A nanobody against a bacterial Roadblock/LAMTOR2 domain-containing protein

Our target is a bacterial Roadblock/LAMTOR2 domain-containing protein: MGGRDPVHLFDKLTANSPFLGAVVLDAQGLVLAGSLDLGEARAELLGAILNTAVAEARRTTELLGLGAWDGLLMDCADATLHVSALDDETVVLLAAGTDAPAGWIVRTAERARELARSFMEVTT

Our starting nanobody, numbered sequentially like the target, is: QVQLQESGGGSVQAGGSLRLSCVASGSVRSILVMDWYRQAPGKQRELVAGITKDGHPYYGDFVKGRFTISRDNAKNTVYLQMDSLKPEDTAVYYCAADVFTEDFDFIEYWGHGTQVTVSS

This is the structural model for those sequences.
Amino acid sequence: MGGRDPVHLFDKLTANSPFLGAVVLDAQGLVLAGSLDLGEARAELLGAILNTAVAEARRTTELLGLGAWDGLLMDCADATLHVSALDDETVVLLAAGTDAPAGWIVRTAERARELARSFMEVTT
Amino acid sequence: QVQLQESGGGSVQAGGSLRLSCVASGSVRSILVMDWYRQAPGKQRELVAGITKDGHPYYGDFVKGRFTISRDNAKNTVYLQMDSLKPEDTAVYYCAADVFTEDFDFIEYWGHGTQVTVSS
């Protein structure tokens, strides 16, 4: 990673349609790396709200005995969001246009998670 | 440094089933995901299914529950169970492995493909 600005972590992965960007979020919803093409106000708001949704998903899967929570796919009017668990306290959010095939979103999210994991190992 | 060998293709009647296999060898611990793609004549190659190193499957939109991907980690083998086959599923099916490098980049390795033919 050699001194690269963390904001550019996902630039290569999400350079082309249908992707709008990706971010690594901490337990408080703070952006640790990456960027989204959704505007800065939207990214901060989404982080805060998403942190609550992730906590409820973890709780629900634990109560139902379904194993560890792995992620969410959220279809919205203007985007599809994929949230994947990186560890107990961090997630990776990937955003795509509404016409992106779901399988491609999930596959790209796995790449994003691996990039994020490697980034976090280097910075700690 | 990953080699992939597909098997299990062939000809079946519509409504039939086939099971494809892909055996990985070489630097298999570096594989992030393994996928199946297909390509029919005159069409673009398309994602059929894939499976992460943690065992989580994902599918192309057209699959609609007819295909199931799985793997046997002890054999470094990924399977594609294809049920309720239709003539539209006729294609060459390719196994692929996605490898993450220390340069924060991805390299894909491909098998040679196996022909699947579904007659009406």

Every structure and every mutation's effect here comes from prediction, not measurement.

We begin with p.Phe104Pro/p.Asp105His, in the binder's CDR3. Phe104 rests against target Leu9, Leu115, Ser118 and Phe119, while Asp105 pairs with target Lys12. For this variant, predicted affinity falls sharply relative to the baseline, our starting design. No reliable pose emerges. Losing the ring, constraining the backbone or removing the charge could each be responsible.

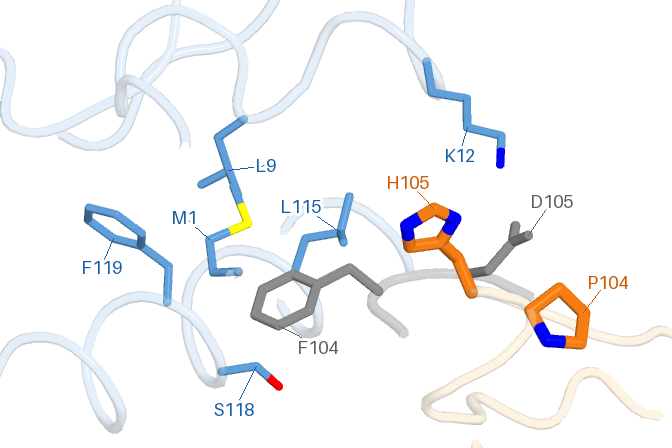
Here p.Phe104Pro/p.Asp105His is overlaid on the baseline pose near target Lys12 and Phe119, with old side chains gray, new ones orange and target residues blue. Throughout, dashed lines are the polar contacts of just the one model drawn; the text goes by what most predictions agree on, which may be fewer bonds.

Next comes p.Tyr58Glu/p.Asp98Thr. In CDR2, Tyr58 lies against target Val106 and Arg107; in CDR3, Asp98 forms salt bridges with target Arg107 and Arg111. The short version: likely much worse binding. The binder cannot be placed confidently, perhaps because it gives up both aromatic packing and charge pairing.

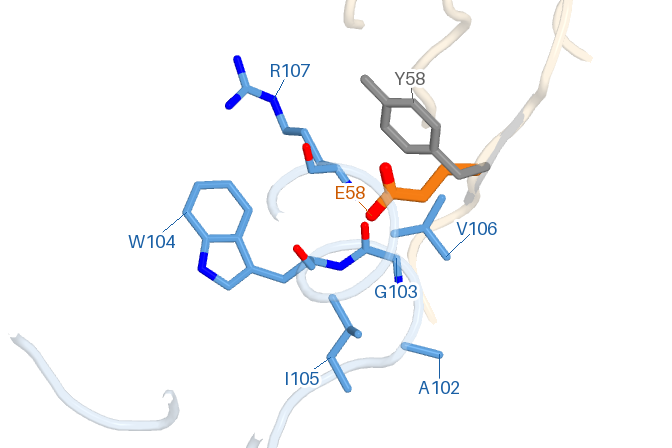
The p.Tyr58Glu mutation is overlaid on the baseline pose near target Val106 and Arg107.

In p.Phe100Lys/p.Asp105Glu, we change Lys12's partner again, along with a CDR3 ring touching target Glu114, Leu115 and Ser118. This seems to diminish predicted affinity. Glu105 keeps the salt bridge, and Lys100 hydrogen-bonds to Ser118 but loses Glu114. A charged chain may cover Leu115 less well than a ring does.

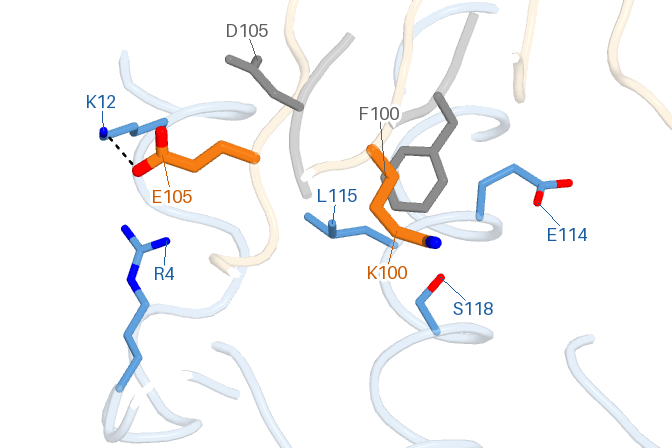
We see p.Phe100Lys/p.Asp105Glu with target Lys12, Glu114, Leu115 and Ser118.

With p.Leu32Gly/p.Phe104Ile, we shrink Phe104 and a CDR1 leucine that touches target Glu110, Arg111 and Glu114. The pair weakens predicted binding. Gly32 makes no lasting contact, and Ile104 reaches target Val122 but leaves Leu9 and Leu115. Reduced packing is a plausible cause.

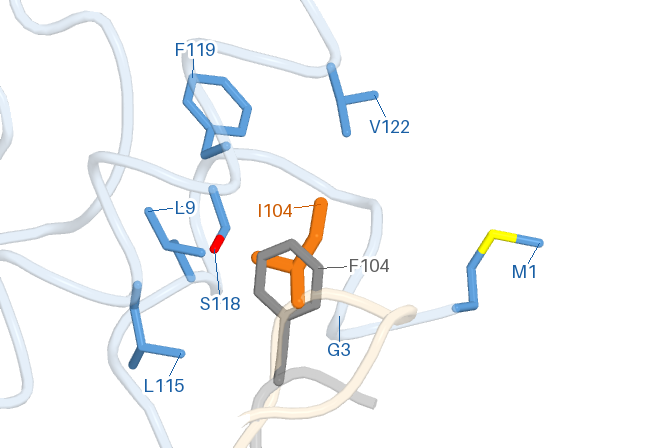
The p.Phe104Ile mutation appears with target Leu9, Leu115, Phe119 and Val122.

Now p.Asp98Leu/p.Asp105Ser replaces the acids facing target Arg107, Arg111 and Lys12. Put simply, the binder is expected to stick much less tightly. Its placement becomes uncertain, probably because neutral side chains cannot balance those positive charges.

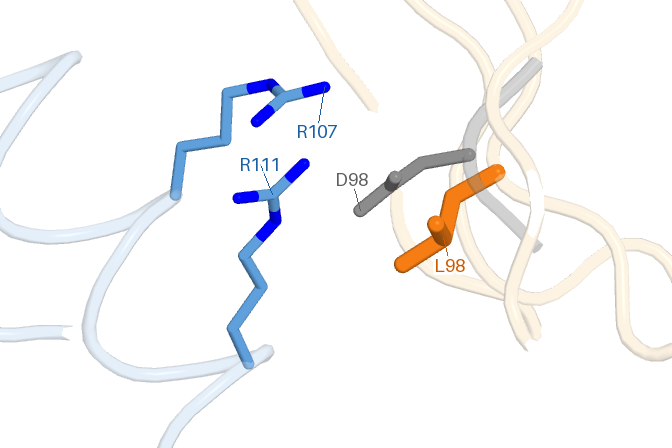
The p.Asp98Leu mutation is overlaid on the baseline pose beside target Arg107 and Arg111.

In CDR2, Lys53 pairs with target Glu114 near Arg117, and Asp54 pairs with target Arg113 near Glu110. Consider p.Lys53Phe/p.Asp54Asn, which tends to worsen predicted binding greatly. No dependable pose results. Removing these salt bridges may cost more than relieving the nearby repulsions saves.

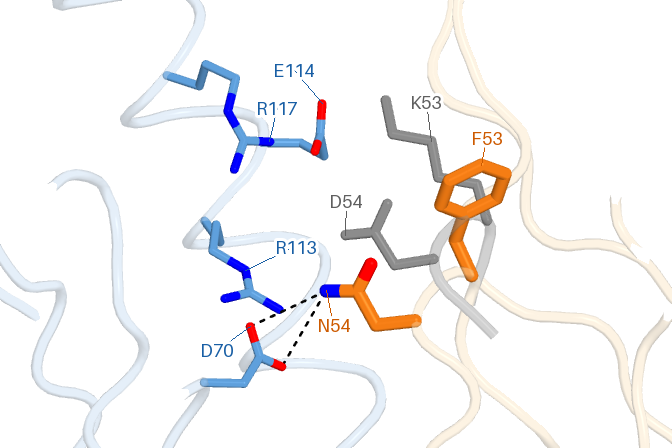
We see p.Lys53Phe/p.Asp54Asn with target Arg113, Glu114 and Arg117.

Then p.Asp54Glu/p.Asp98Asn lengthens the acid facing target Arg113 and neutralizes the one facing Arg107 and Arg111. Predicted affinity falls far below the baseline, with no trustworthy pose. Asparagine nearly preserves aspartate's shape, so the charge at 98 may matter, although it never changes alone.

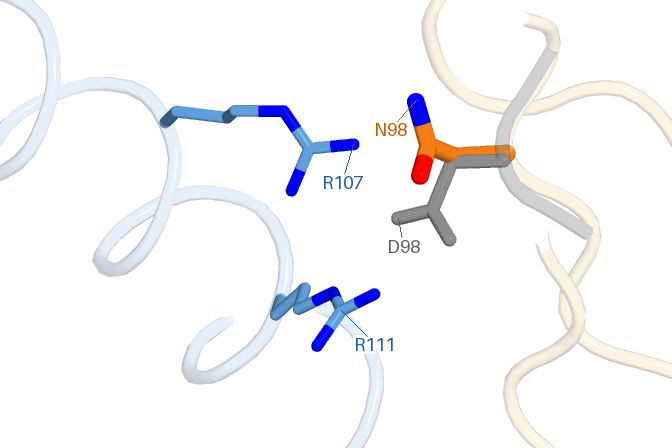
The p.Asp98Asn mutation is overlaid on the baseline pose beside target Arg107 and Arg111.

The variant p.Asp54Glu/p.His56Arg combines that longer acid with a change to His56, which hydrogen-bonds to target Asp70. The short version: likely better binding. Arg56 forms a salt bridge with Asp70, hydrogen-bonds to target His82 and touches Val106, while Glu54 loses Arg113. Arginine's reach and charge may outweigh that loss. Both mutations enter the baseline, and Glu54's acceptance here casts more suspicion on Asn98 in the previous variant.

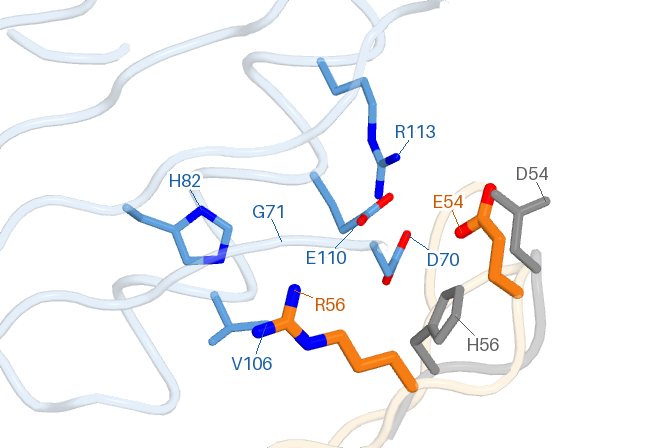
We see p.Asp54Glu/p.His56Arg with target Asp70, His82, Val106, Glu110 and Arg113.

Back in CDR3, p.Phe104Ile/p.Glu108Gln alters the ring on the target's hydrophobic patch and an acid paired with target Arg107. This seems to diminish predicted affinity severely. The complex has no convincing arrangement, and either lost packing or lost charge could explain it.

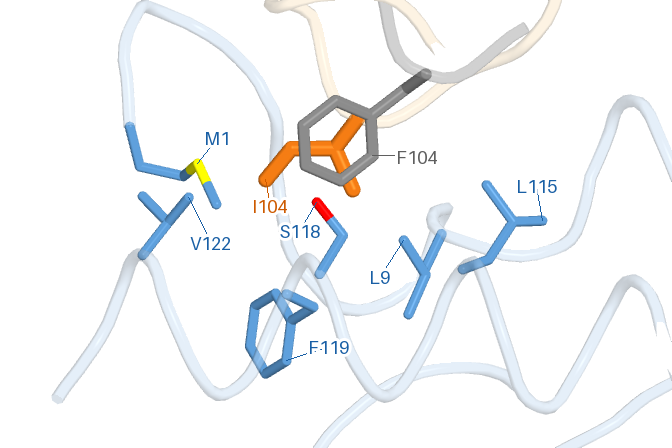
The p.Phe104Ile mutation appears with target Leu9, Leu115, Phe119 and Val122.

Next, p.Asp105Glu/p.Glu108Gln changes the partners of target Lys12 and Arg107. It greatly weakens predicted binding, again leaving the pose unresolved. Since Glu105 could reach Lys12 earlier, neutralizing position 108 is the likelier problem.

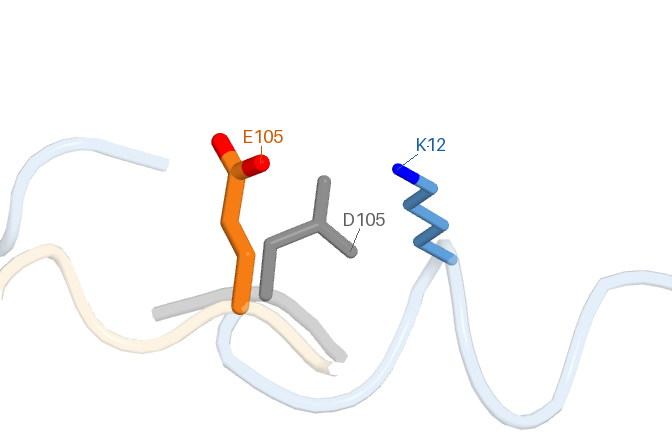
The p.Asp105Glu mutation is overlaid on the baseline pose beside target Lys12.

In CDR1, p.Leu32Arg/p.Val33Ile replaces a leucine touching target Arg111 and Glu114 and a valine touching Glu110. Put simply, this binder is predicted to stick more tightly. Arg32 forms a salt bridge with Glu114, despite nearby target Arg117, and Ile33 spans Glu110, Arg111 and Glu114. The pose shifts: binder Asp35 trades Arg107 for Arg111, and framework Tyr37 meets target Trp104. Charge pairing and fuller packing may both help, and both mutations join the baseline.

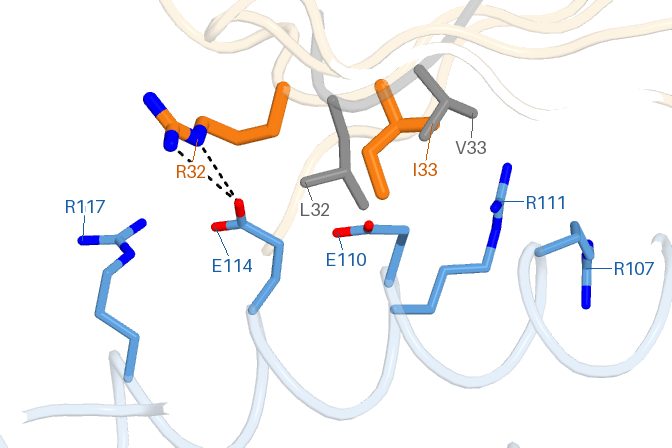
We see p.Leu32Arg/p.Val33Ile with target Glu110, Arg111, Glu114 and Arg117.

Thr52 touches target Glu110, while Tyr58 now lies along target Val106, Arg107 and Glu110 and hydrogen-bonds to Arg111. Consider p.Thr52Asn/p.Tyr58Arg, which tends to worsen predicted binding drastically. No clear pose survives. Neither charge tried at 58 has fared well, suggesting the ring matters, though each came with another mutation.

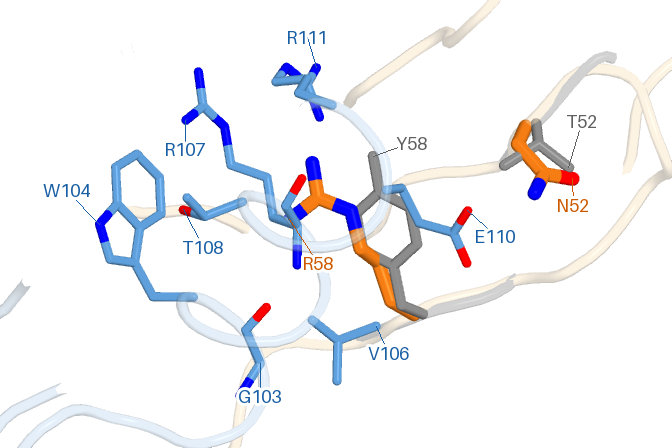
Here p.Thr52Asn/p.Tyr58Arg is overlaid on the baseline pose near target Val106, Arg107, Glu110 and Arg111.

We turn to p.Asp103Glu/p.Phe104Ile. Both old residues make backbone hydrogen bonds with target Arg4, and Phe104 touches target Met1, Leu9, Ser118, Phe119 and Val122. Predicted affinity stays roughly level, and we keep the baseline. Glu103 has no stable contact, while Ile104 retains Ser118, Phe119 and Val122. That packing may suffice here, hinting that the earlier Ile104 variants suffered from their accompanying mutations.

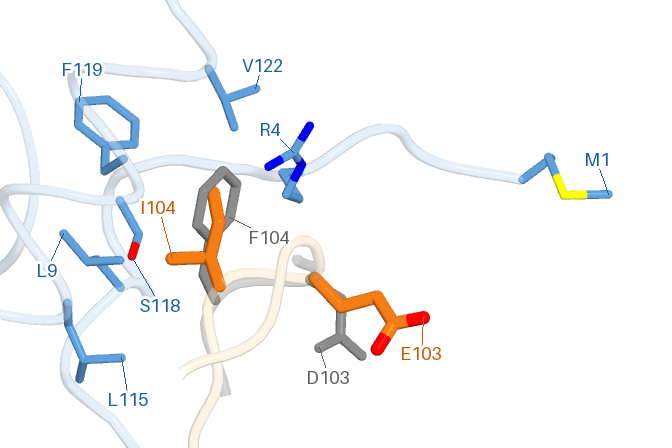
We see p.Asp103Glu/p.Phe104Ile with target Arg4, Ser118, Phe119 and Val122.

With p.Arg32Leu/p.Phe100Leu, we replace target Glu114's salt-bridge partner and the ring lying on target Arg111, Glu114 and Leu115. The short version: likely worse binding. Leu32 still touches Glu114 but cannot pair with its charge, and Leu100 keeps only Leu115. Either loss could contribute.

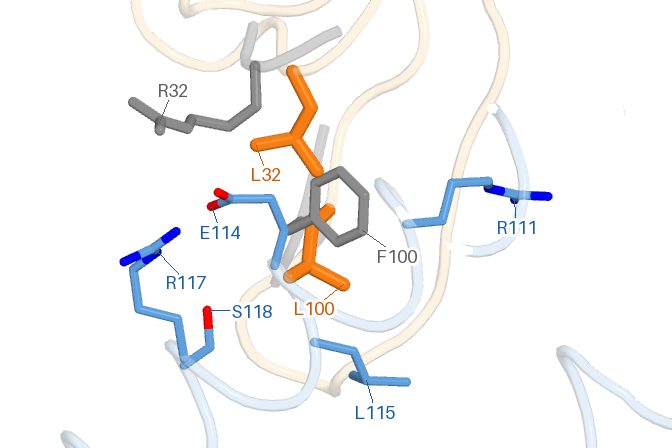
We see p.Arg32Leu/p.Phe100Leu with target Arg111, Glu114 and Leu115.

Now take p.Asp105Glu/p.Phe106Leu. Asp105 pairs with target Lys12, while Phe106 sits against target Lys12, Leu13 and Leu115 and makes a backbone hydrogen bond with Lys12. This seems to diminish predicted affinity steeply. Glu105 preserves its salt bridge, but Leu106 loses all persistent contact, suggesting that this site needs the larger ring.

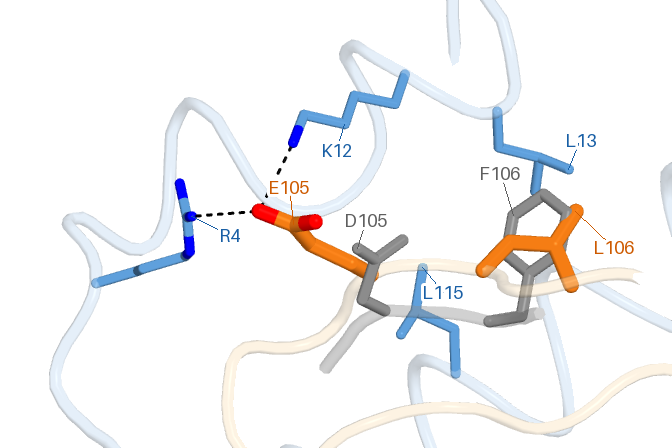
We see p.Asp105Glu/p.Phe106Leu with target Lys12, Leu13 and Leu115.

In p.Ile33Asp/p.Arg56Trp, we replace the isoleucine spanning target Glu110, Arg111 and Glu114 and an arginine that now pairs with Glu110, near target Arg113. The combination strongly weakens predicted binding, and no credible pose is found. Adding an acid beside those glutamates while removing a positive partner probably upsets the charge balance.

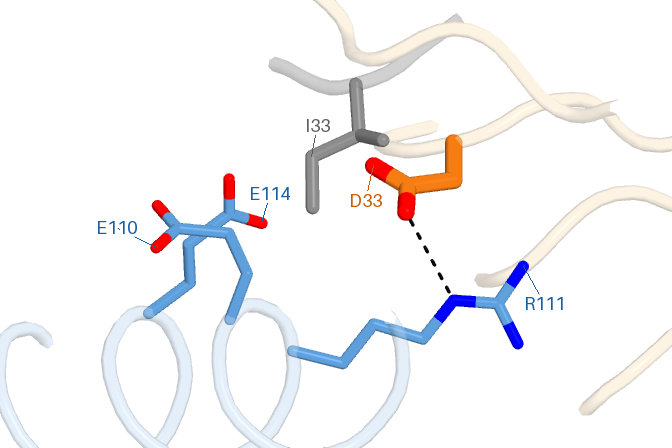
The p.Ile33Asp mutation appears with target Glu110, Arg111 and Glu114.

Then p.Thr52Gly/p.Asp103Tyr changes the threonine against target Glu110 and the aspartate hydrogen-bonded to target Arg4. Put simply, the binder is expected to stick less tightly. Gly52 only grazes Glu110, Tyr103 finds no lasting partner, and binder Arg56 loses its bridge to Glu110. Thr52 may help support that arrangement.

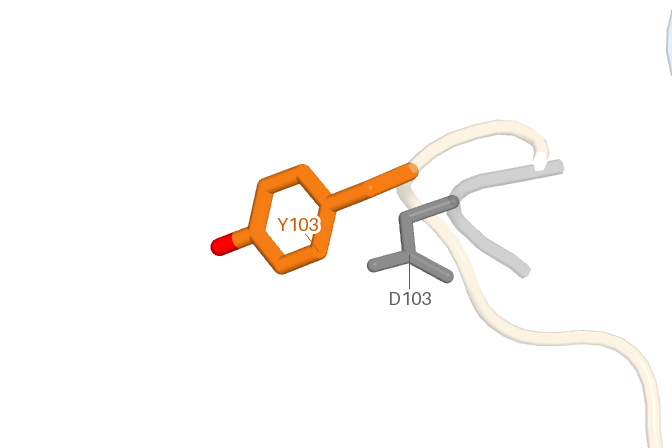
The p.Asp103Tyr mutation is shown with no target residue close enough to draw.

Our best design therefore carries p.Leu32Arg/p.Val33Ile/p.Asp54Glu/p.His56Arg. It is predicted to bind far better than the start, with moderate confidence in its interface: QVQLQESGGGSVQAGGSLRLSCVASGSVRSIRIMDWYRQAPGKQRELVAGITKEGRPYYGDFVKGRFTISRDNAKNTVYLQMDSLKPEDTAVYYCAADVFTEDFDFIEYWGHGTQVTVSS

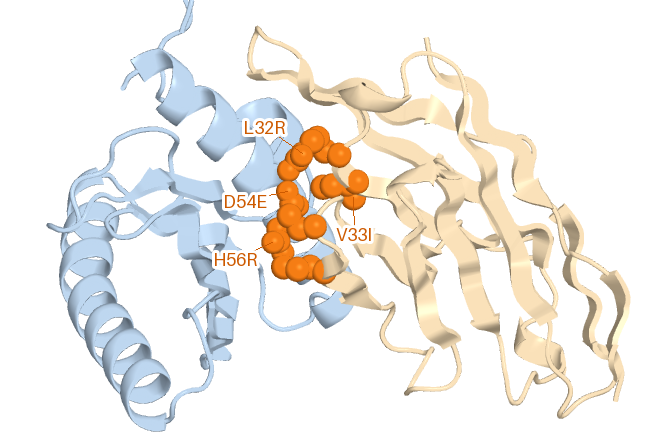
The final complex shows the target in pale blue, the binder in pale orange and the changed side chains as orange spheres.

So what does this target want? Because mutations came in pairs, each position's role remains an inference. The predictions favor binder acids at 98 and 108, facing target Arg111 and Arg107, and an acid at 105 for Lys12. They favor arginines at 32 and 56 for target Glu114 and Glu110, with Ile33 and Thr52 packing alongside.

They also favor aromatic rings: binder Tyr58 along target Val106 and Arg107, Phe100 over Leu115, and Phe106 against Lys12, Leu13 and Leu115. Position 104 seems to want a bulky hydrophobic side chain near target Phe119 and Val122, and isoleucine can be tolerated there. What they discourage is neutralizing the CDR3 acids at 98, 105 and 108, putting a charge at 58 or an acid at 33, shrinking the rings at 100 and 106, and cutting packing residues back to glycine.